Interviewer: The target is an IS110 family transposase from Allobaculum, possibly just one domain of it: MTIQIQKSVCAGLDVHKNNVYACVCCSVKDPKTNVDVLKLKSKKFRSNHTDLSEMCDWILEMTKKILKSQPHDPIDVYMESTGKYSTPVYNVCEEKKLIPHIVNPKHVRMITGQKTDQKDAAWIAELGINGLLRESYIPERRI

The starting binder is a nanobody: EVQLVESGGGVVQPGGSLRLSCVASRISIIFKAMAWYRQTPGNQRDWLATITGSGAAYYADSVKGRFTVSRDNAKNTVYLQMNSLRPEDTALYYCRDRLNSYWGQGTLVTVSS

Predicted structure:
């Protein structure tokens, strides 16, 4: 079974109370080998609305810098549920026309057999660009 | 096992309308971002529209103002309302769960003058 890259770009987020770690992952064709290569860029942001807006802008700008004229779909952004901390991040992503997903990478952790404490944004982004993530249920909380 | 089945395609005159349906089975679309694509012969699939798990909708510039994506979670169905159809809208139309890599067989739309 071969994992196959399904997207030109996605982002992974590691959402905490006060900070969000973001990683943009782009698939770029190496002009010498004609093989797809992943390029990752990471950055840390505070969890307030201004900095979350800047995070989304950074994702968009980094995508433009890495992919240049390569066409791509709207950018999927993956995060685990952290209860009340992930909801504001989800909402700001929608404001910026990113496509947020609440995901559960627990299945992949169990398959690898390694207990890494790596919930980092890069790992989530790599899983996402390879099509290995599954949606998590989001409990309805309010009107 | 998991299936997305597109329907509602057909032949229509320029300026006409069609409503496409995408029914999911063996998986719930609640909270999923769902998208519509189209493909013409010899070309890659083009993204058209996305509806997020919360119901926000995004569109490609080529269809903005003419196409509307919506969802009916009770029927496990996503819709694409296509208005003001043009000959260049002729294509095979697919829906997709944004998280997975599987494609259905699609539904053909032909806009013929």
């Amino acid at each position: 079974m071969t994992i196959q890259i399904q997207k030109s770009v996605c982002a992974g987020l590691d959402v905490h109370k006060n900070n969000v770690y973001a990683c943009v992952c782009c698939s770029v064709k190496d002009p010498k080998t004609n093989v797809d290569v992943l390029k990752l860029k990471s950055k840390k942001f505070r969890s307030n609305h201004t900095d979350l807006s800047e995070m989304c802008d950074w994702i968009l700008e980094m995508t433009k810098k890495i992919l240049k004229s390569q066409p791509h779909d709207p950018i999927d952004v993956y995060m685990e549920s952290t209860g009340k901390y992930s909801t504001p991040v989800y909402n700001v992503c929608e404001e910026k026309k990113l496509i947020p997903h609440i995901v559960n990478p627990k299945h992949v952790r169990m398959i690898t057999g390694q207990k890494t404490d790596q919930k980092d944004a890069a790992w989530i982004a790599e899983l996402g660009i390879n099509g290995l993530l599954r949606e998590s249920y989001i409990p309805e909380r309010r009107i | 096992e998991v299936q997305l089945v597109e329907s509602g395609g057909g032949v229509v005159q320029p300026g006409g309308s069609l409503r496409l349906s995408c029914v999911a089975s063996r998986i719930s679309i609640i909270f999923k971002a769902m998208a519509w694509y189209r493909q013409t012969p010899g070309n890659q699939r083009d993204w058209l529209a996305t509806i997020t798990g919360s119901g926000a909708a995004y569109y490609a510039d080529s269809v903005k103002g003419r196409f509307t994506v919506s969802r009916d979670n009770a029927k496990n169905t996503v819709y694409l309302q296509m208005n003001s159809l043009r000959p260049e809208d002729t294509a095979l139309y697919y829906c997709r769960d944004r998280l997975n890599s599987y494609w259905g067989q699609g539904t053909l739309v032909t806009v013929s003058s």

Where do they meet?

Designer: The binder's CDR1 loop lies along target residues Glu135 to Ile138. CDR2 faces the target helix carrying Tyr90 and Glu94, while CDR3 reaches target Tyr78 and the acidic Asp73, Asp76 and Glu135. Numbering is sequential along each chain and follows no antibody scheme. All structures and binding changes here are computed from modelled interfaces, not measured.

Interviewer: The starting design is our first template, meaning the best design so far. Take binder Thr50 to Met, Thr52 to Val and Leu99 to Ile. Thr50 touches target Ile99, Thr52 hydrogen-bonds to target Glu94, and Leu99 rests against target Tyr78 and Leu133 to Glu135. Would binding be weaker or stronger?

Designer: Far weaker, by prediction. No reliable bound arrangement emerges, so there are no new contacts to read. Valine lacks the hydroxyl that bonds to target Glu94, but any of the three mutations could be responsible.

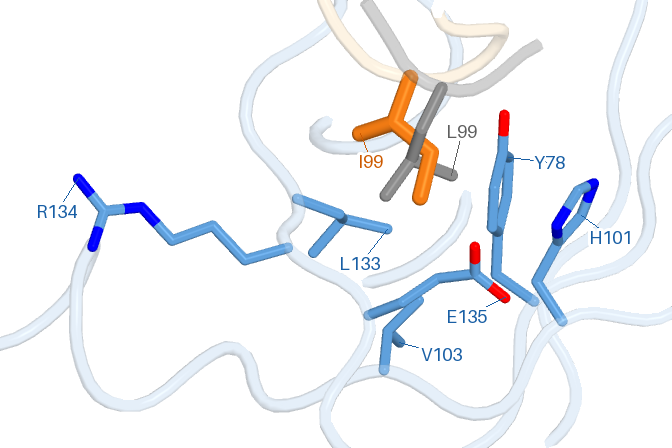
Binder Leu99 to Ile near target Tyr78, Leu133 and Glu135, with the old side chain gray, the new one orange and target residues blue. These views use one predicted model apiece and draw its polar contacts as dashes; only those that persist from model to model count as bonds in the text.

Interviewer: Now Gly53 to Ala, where the glycine grazes target Tyr90, with Leu99 to Asn, replacing the leucine against target Tyr78 and Glu135. Does this variant bind more tightly?

Designer: Yes, more tightly in the prediction, and it becomes the template. Asn99 hydrogen-bonds to target Tyr78 and Glu135, Ala53 touches target Ile138, and binder Phe31 gains contact with target Glu135 and Ser136. The amide probably satisfies polar groups that leucine could only cover, though the alanine may contribute too.

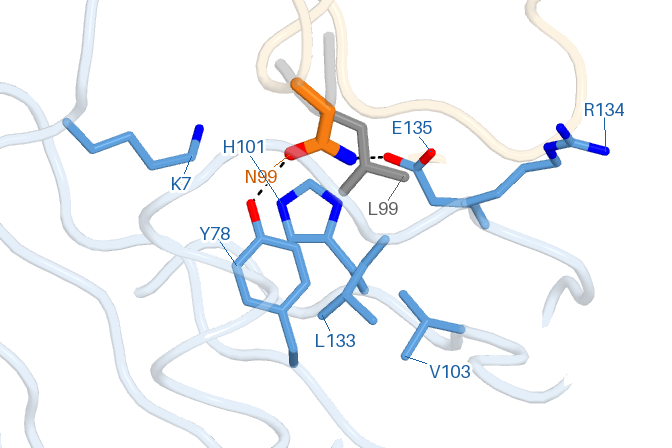
Binder Leu99 to Asn among target Tyr78, His101 and Glu135.

Interviewer: Next, Phe31 to Tyr and Arg98 to Thr. Phe31 lies along target Glu135 to Ile138. Arg98 forms salt bridges with target Asp73 and Asp76, close to target Lys7. Is binding up, down or flat?

Designer: Predicted binding is up, and both mutations join the template. Thr98 hydrogen-bonds to target Asp76, Tyr31 touches target Ser136 and Tyr137, and binder Asn99 adds a bond to the backbone of target Leu133. Removing a positive charge near that lysine may help offset the lost salt bridges.

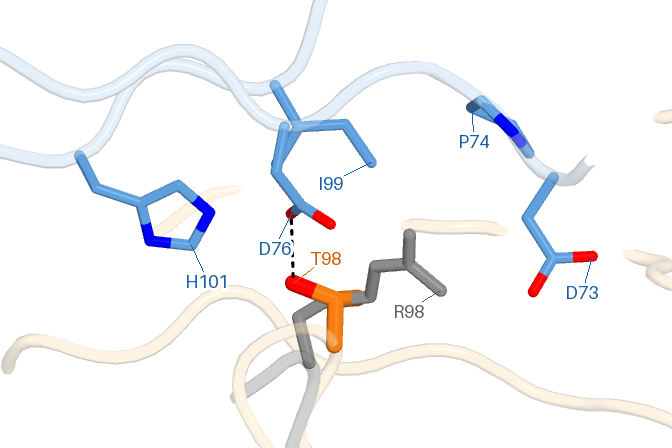
Binder Arg98 to Thr near target Asp73, Pro74 and Asp76.

Interviewer: Consider Thr52 to Ile, Ala53 to Ile and Tyr102 to Trp. Thr52 bonds to target Glu94, Ala53 now only brushes target Tyr90 and Ile138, and Tyr102 grazes target Thr2 and Gln4. Is the binder likely to be stickier?

Designer: No, it is predicted to be far less sticky, with no dependable placement on the target. Two larger, branched side chains may crowd CDR2 while removing a hydrogen bond, but the tryptophan's effect cannot be separated out.

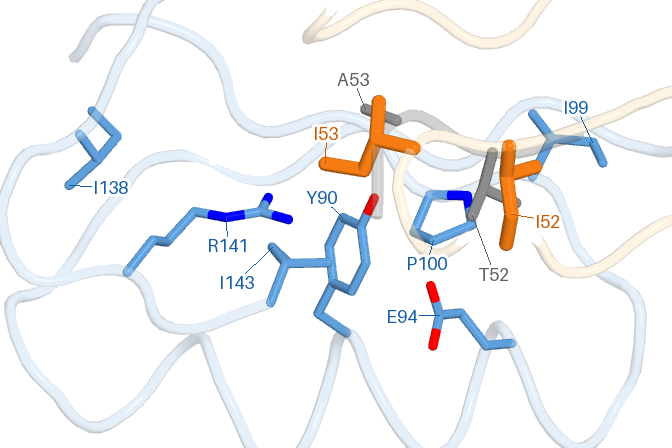
Binder Thr52 to Ile and Ala53 to Ile near target Tyr90, Glu94 and Ile138.

Interviewer: How about Ile30 to Val and Tyr58 to Gly? Ile30 has no lasting target contact. Tyr58 bonds to the target backbone at Glu94 and Leu98 and leans on Lys97 there. Better, worse or a tie?

Designer: Worse, as modelled. Neither new residue holds a contact. Losing the tyrosine's ring and hydroxyl is the likelier cause, and glycine may also loosen the binder's backbone.

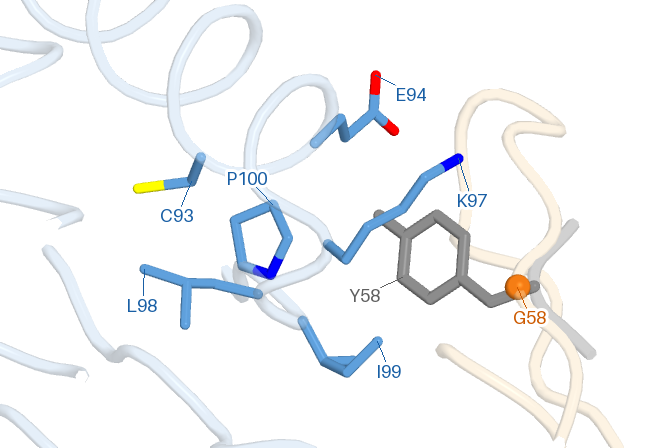
Binder Tyr58 to Gly beside target Glu94, Lys97 and Leu98.

Interviewer: Change that same Tyr58 to Arg, along with Asn99 to Phe. Asn99 bonds to target Tyr78, Glu135 and the Leu133 backbone. Weaker or stronger?

Designer: The expectation is far weaker. Phe99 touches a broad target patch including Tyr78, His101 and Val103, but makes none of those hydrogen bonds. Arg58 keeps the backbone bond to target Glu94 and loses Leu98, while binder Thr98 lets go of target Asp76. Extra packing apparently cannot repay the polar losses.

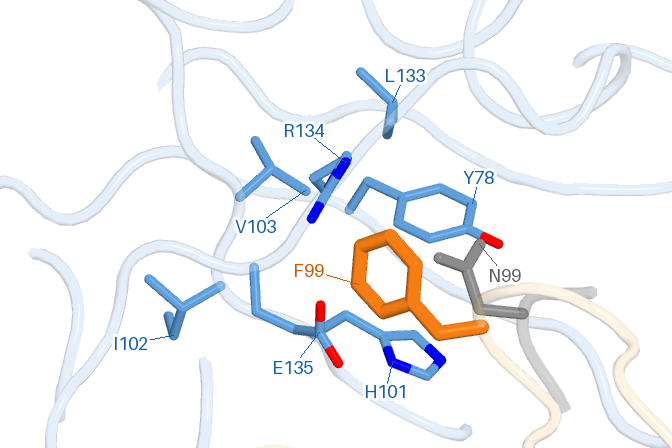
Binder Asn99 to Phe among target Tyr78, His101, Val103 and Glu135.

Interviewer: Take Ile30 to Tyr and Tyr31 to Arg. Ile30 has no regular partner, and Tyr31 rests on target Ser136 and Tyr137. Does this bind more tightly?

Designer: No, much less tightly, by prediction. Tyr30 only skims target Ile138, and Arg31 contacts target Glu140 in place of the old partners. Giving up the ring's packing at binder position 31 may be the cost.

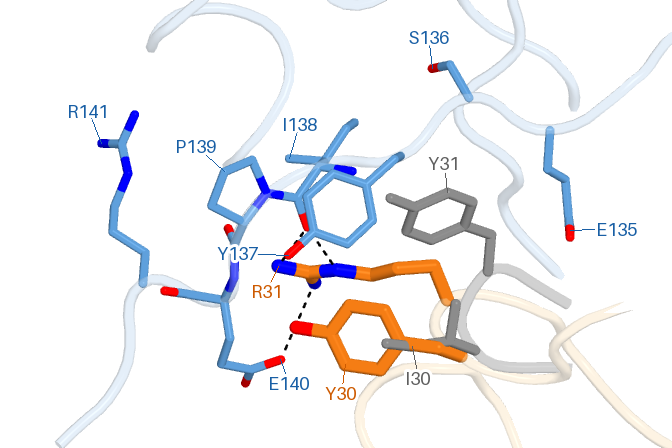
Binder Tyr31 to Arg and Ile30 to Tyr near target Tyr137, Ile138 and Glu140.

Interviewer: Then change the unengaged Ile30 to Phe, and Asn99 to Asp, replacing the amide bonded to target Tyr78, Leu133 and Glu135. Up, down or flat?

Designer: Computed binding is sharply down. Phe30 reaches target Ile138, and Asp99 keeps the bond to target Tyr78, but its negative charge sits near target Asp76 and Glu135. Aspartate has nearly asparagine's shape, so repulsion and the loss of a hydrogen-bond donor are plausible causes.

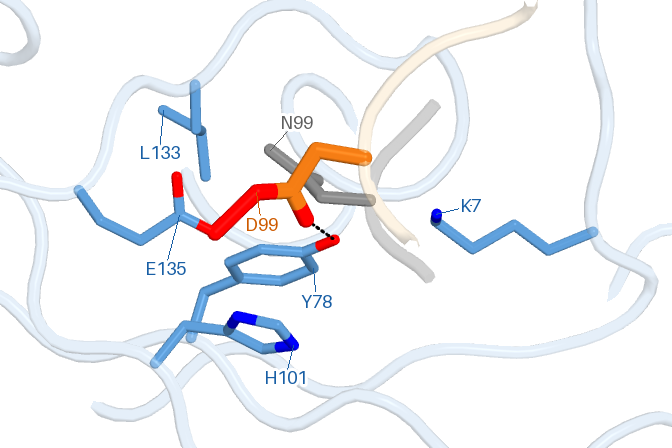
Binder Asn99 to Asp near target Tyr78, Leu133 and Glu135.

Interviewer: What about Ser54 to Tyr and Ala56 to Asn? Ser54 touches target Tyr90 and bonds to target Glu94, which Ala56 also touches. Likely stickier?

Designer: No, far less sticky in the prediction. Tyr54 spreads across target Tyr90, Glu94, Ile138 and Arg141 and bonds to the Pro139 backbone, while Asn56 makes only glancing contacts. The serine's bond is gone, and binder Tyr58 loses target Leu98. The bulkier pair may disturb the fit of CDR2.

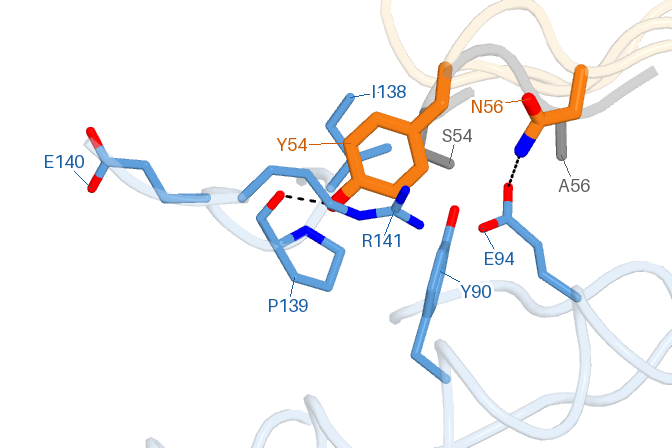
Binder Ser54 to Tyr and Ala56 to Asn near target Tyr90, Glu94 and Pro139.

Interviewer: Now Lys32 to Leu, Asn99 to Val and Tyr102 to Gly. Lys32 forms a salt bridge with target Glu135, Asn99 bonds to that same glutamate, and Tyr102 brushes the target's N-terminus. Better, worse or a tie?

Designer: Far worse, as computed, and the complex is too uncertain to interpret. Replacing two polar partners of target Glu135 with hydrocarbon could leave its charge poorly satisfied, though the glycine may matter as well.

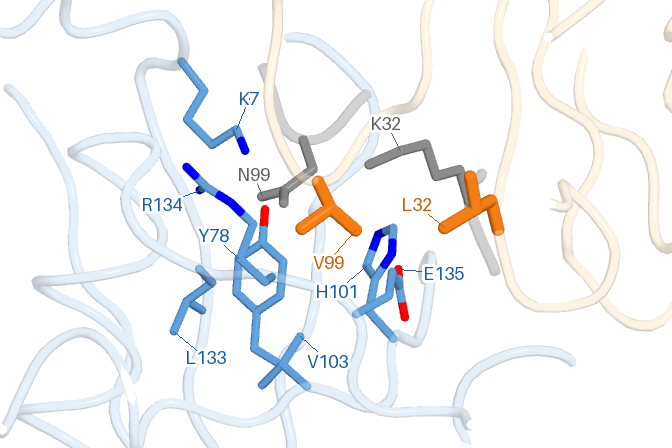
Binder Asn99 to Val and Lys32 to Leu near target Tyr78 and Glu135.

Interviewer: Try Tyr31 to Gln and Asn99 to Ser. The tyrosine lies on target Ser136 and Tyr137, and the asparagine links target Tyr78, Leu133 and Glu135. Weaker or stronger?

Designer: Weaker, the prediction says. Gln31 keeps both neighbours. Ser99 bonds to target His101 and Glu135, but not to Tyr78 or Leu133. Serine may be too short to reproduce the amide's network, and glutamine may pack less well than a ring.

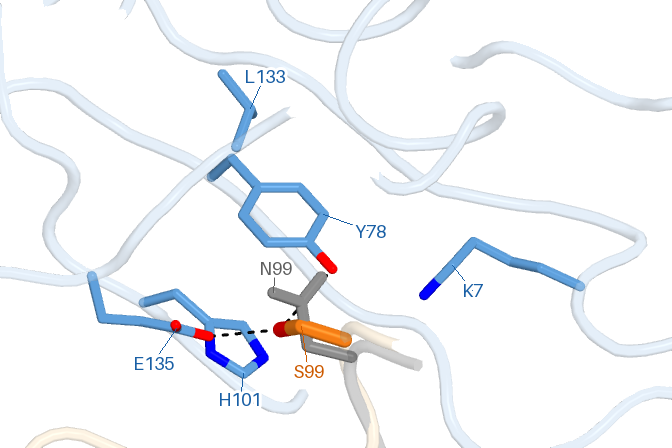
Binder Asn99 to Ser among target Tyr78, His101 and Glu135.

Interviewer: Next, Ile30 to Leu and Arg96 to Ser. In the template, Ile30 holds nothing on the target, while Arg96 has a salt bridge to target Asp73. Is binding tighter?

Designer: No, it is expected to be much looser. Neither new residue engages the target, and binder Tyr37 also loses its hydrogen bond and packing with target Asp73. Binder Thr98 gains a bond to target His101, apparently too little compensation. The arginine may help hold the aspartate against the nanobody framework.

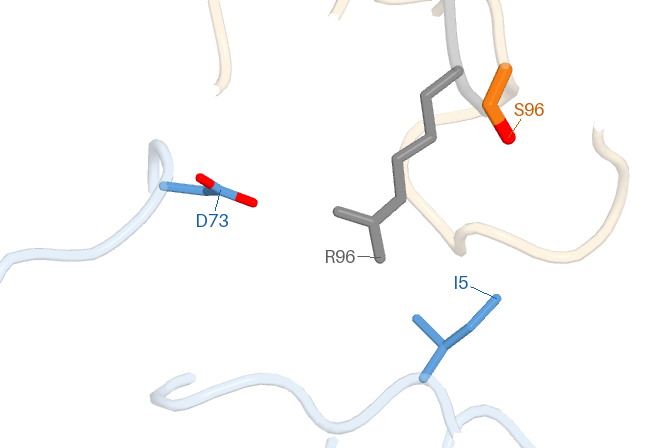
Binder Arg96 to Ser near target Ile5 and Asp73.

Interviewer: And Ile30 to Ser with Tyr31 to Phe? Of the old pair, only Tyr31 has steady partners, target Ser136 and Tyr137. Up, down or flat?

Designer: Flat, as modelled, so the template stays. Phe31 keeps both contacts and Ser30 adds none. The tyrosine's hydroxyl seems dispensable, which hints, without proving it, that Arg98 to Thr mattered more in the earlier gain.

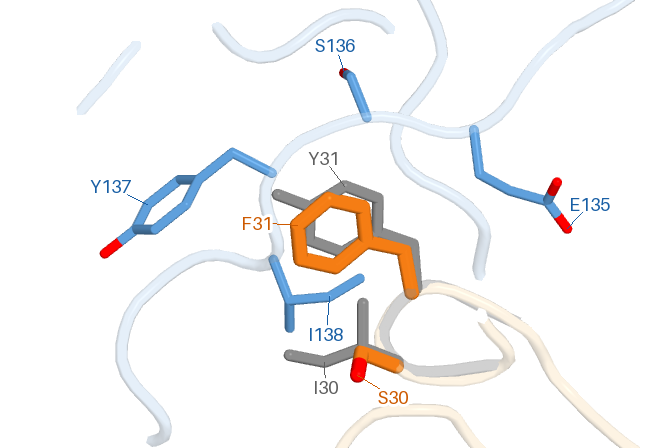
Binder Tyr31 to Phe and Ile30 to Ser beside target Ser136 and Tyr137.

Interviewer: Consider Ala33 to Ser and Ser101 to Asn. Ala33 grazes target Ile99 and His101, and binder Ser101 sits against target Gln4 and Ile5. Likely stickier?

Designer: No, predicted to be less sticky. Ser33 makes only faint contacts, and Asn101 trades the old packing for a light touch on target Gln6. The larger residue may fit poorly against the target's N-terminal stretch.

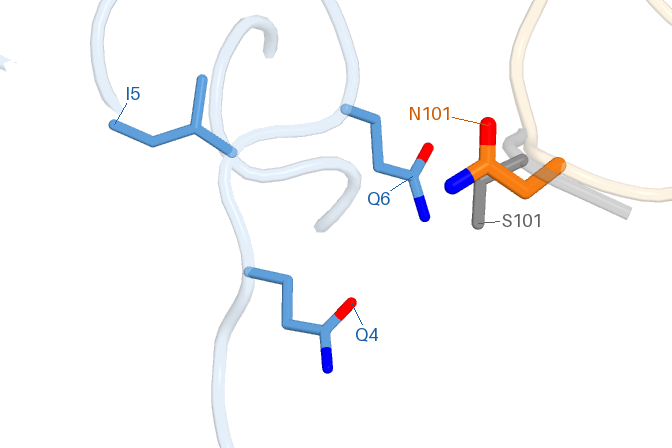
Binder Ser101 to Asn beside target Gln4, Ile5 and Gln6.

Interviewer: Pair Ser54 to Val with Asn99 to Asp. Ser54 bonds to target Glu94, and Asn99 to target Tyr78, Leu133 and Glu135. Better, worse or a tie?

Designer: Far worse by prediction, with no trustworthy binding geometry. Valine's side chain cannot hydrogen-bond, and aspartate again brings negative charge toward an acidic patch. Either could be to blame.

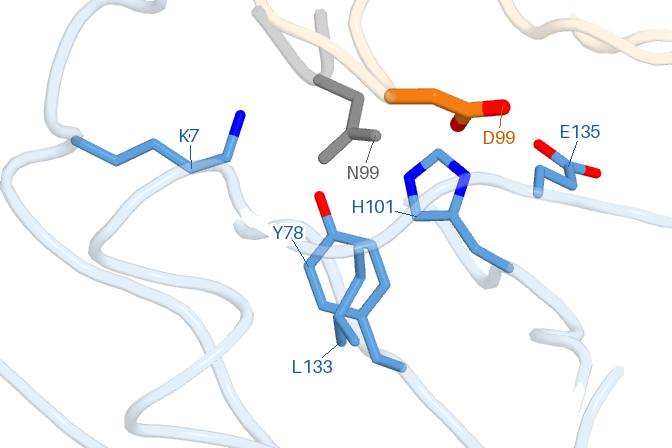
Binder Asn99 to Asp with target Lys7, Tyr78 and Glu135.

Interviewer: Take Ile30 to Leu and Thr52 to Tyr. Ile30 lacks a stable contact, while Thr52 touches and bonds to target Glu94. Weaker or stronger?

Designer: Much weaker, as computed. Leu30 stays unengaged. Tyr52 contacts target Glu94 and Ile99 and bonds to the Leu98 backbone, but the binder shifts. Its Tyr31 leaves target Ser136 and Tyr137, and its Ser54 loses the bond to target Glu94. The ring probably needs more room than this spot offers.

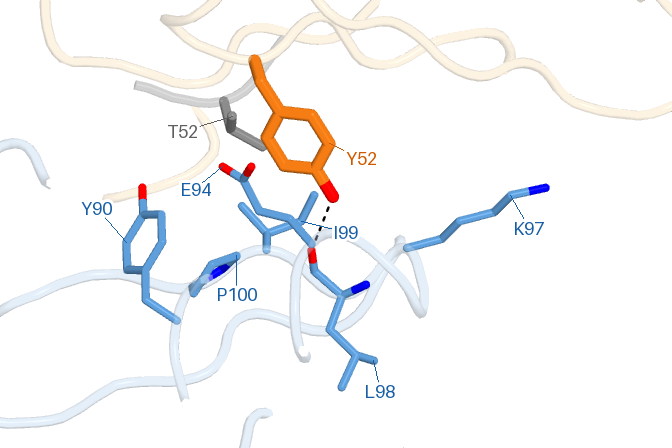
Binder Thr52 to Tyr near target Glu94, Leu98 and Ile99.

Interviewer: What of Lys32 to Arg and Asn99 to Pro? Both old residues engage target Glu135, by salt bridge and hydrogen bond respectively. Does this variant bind more tightly?

Designer: No, far less tightly in the prediction, and its position on the target is unresolved. Arginine preserves the charge, so proline is the likelier culprit, since it removes the amide and constrains the CDR3 backbone.

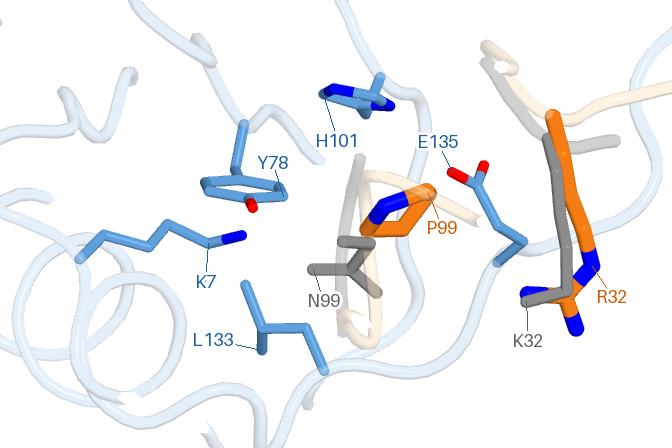
Binder Asn99 to Pro and Lys32 to Arg near target Tyr78 and Glu135.

Interviewer: Now Ala33 to Ser, Met34 to Phe and Ala56 to Arg. Ala33 brushes target Ile99 and His101, Met34 has no consistent target contact, and Ala56 rests on target Glu94. Up, down or flat?

Designer: Predicted binding is up, and this becomes the template. Arg56 forms a salt bridge with target Glu94, despite lying against the positive target Arg142. Ser33 bonds to target His101 and Glu135, while Phe34 has no steady partner. The binder shifts, bringing Ile30 onto target Tyr137 and Tyr31 into a backbone-to-backbone bond with target Glu135. Binder Lys32 loses its salt bridge and Thr52 its hydrogen bond. The new polar contacts plausibly outweigh those losses, but no single mutation earns the credit, and Ser33 also appeared in a variant that fared worse.

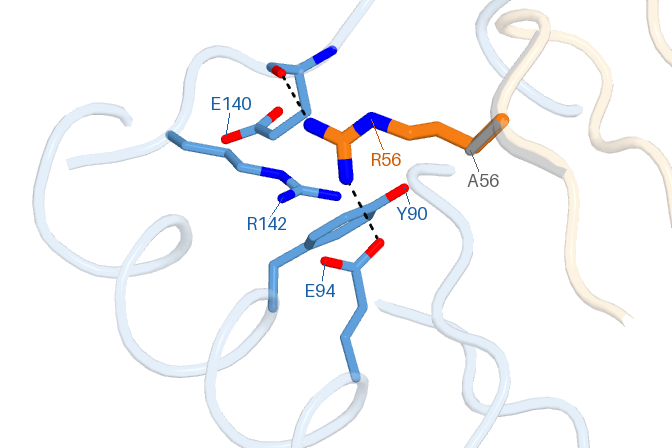
Binder Ala56 to Arg near target Glu94 and Arg142, with the old binder laid onto the new pose.

Interviewer: Which design is best overall?

Designer: That one, with a confidently modelled interface and far better predicted binding than the start. It carries Phe31 to Tyr, Ala33 to Ser, Met34 to Phe, Gly53 to Ala, Ala56 to Arg, Arg98 to Thr and Leu99 to Asn: EVQLVESGGGVVQPGGSLRLSCVASRISIIYKSFAWYRQTPGNQRDWLATITASGRAYYADSVKGRFTVSRDNAKNTVYLQMNSLRPEDTALYYCRDTNNSYWGQGTLVTVSS

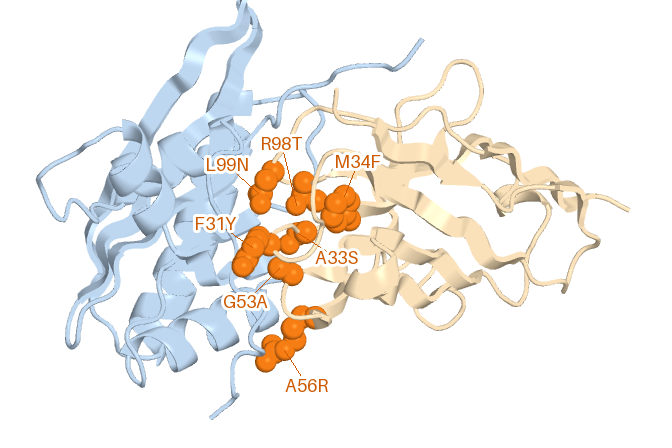
The final complex, with the target pale blue, the binder pale orange and side chains that differ from the start as orange spheres.

Interviewer: So what does this target want from a binder?

Designer: The predictions favor hydrogen-bond donors and well-placed positive charges facing its acidic residues. In the final binder, Arg56 and Tyr58 engage target Glu94, Ser33 meets target His101 and Glu135, and Tyr37 holds target Asp73. Arg96, an earlier partner of that aspartate, also seems worth keeping. In CDR3, they favor Thr98 and especially Asn99, whose bond to target Tyr78 survives the shift. An aromatic ring at binder position 31 suits target Tyr137, while framework Trp47 and Trp103 cover target Pro74 and the N-terminal stretch.

The predictions disfavor acidic or hydrophobic replacements for binder Asn99, bulky or greasy residues at binder positions 52 and 54, and the loss of Tyr58. Those lessons come from combined mutations, so each is an inference, but a larger side chain that touches more of the target repeatedly fares worse when existing hydrogen bonds are lost along the way.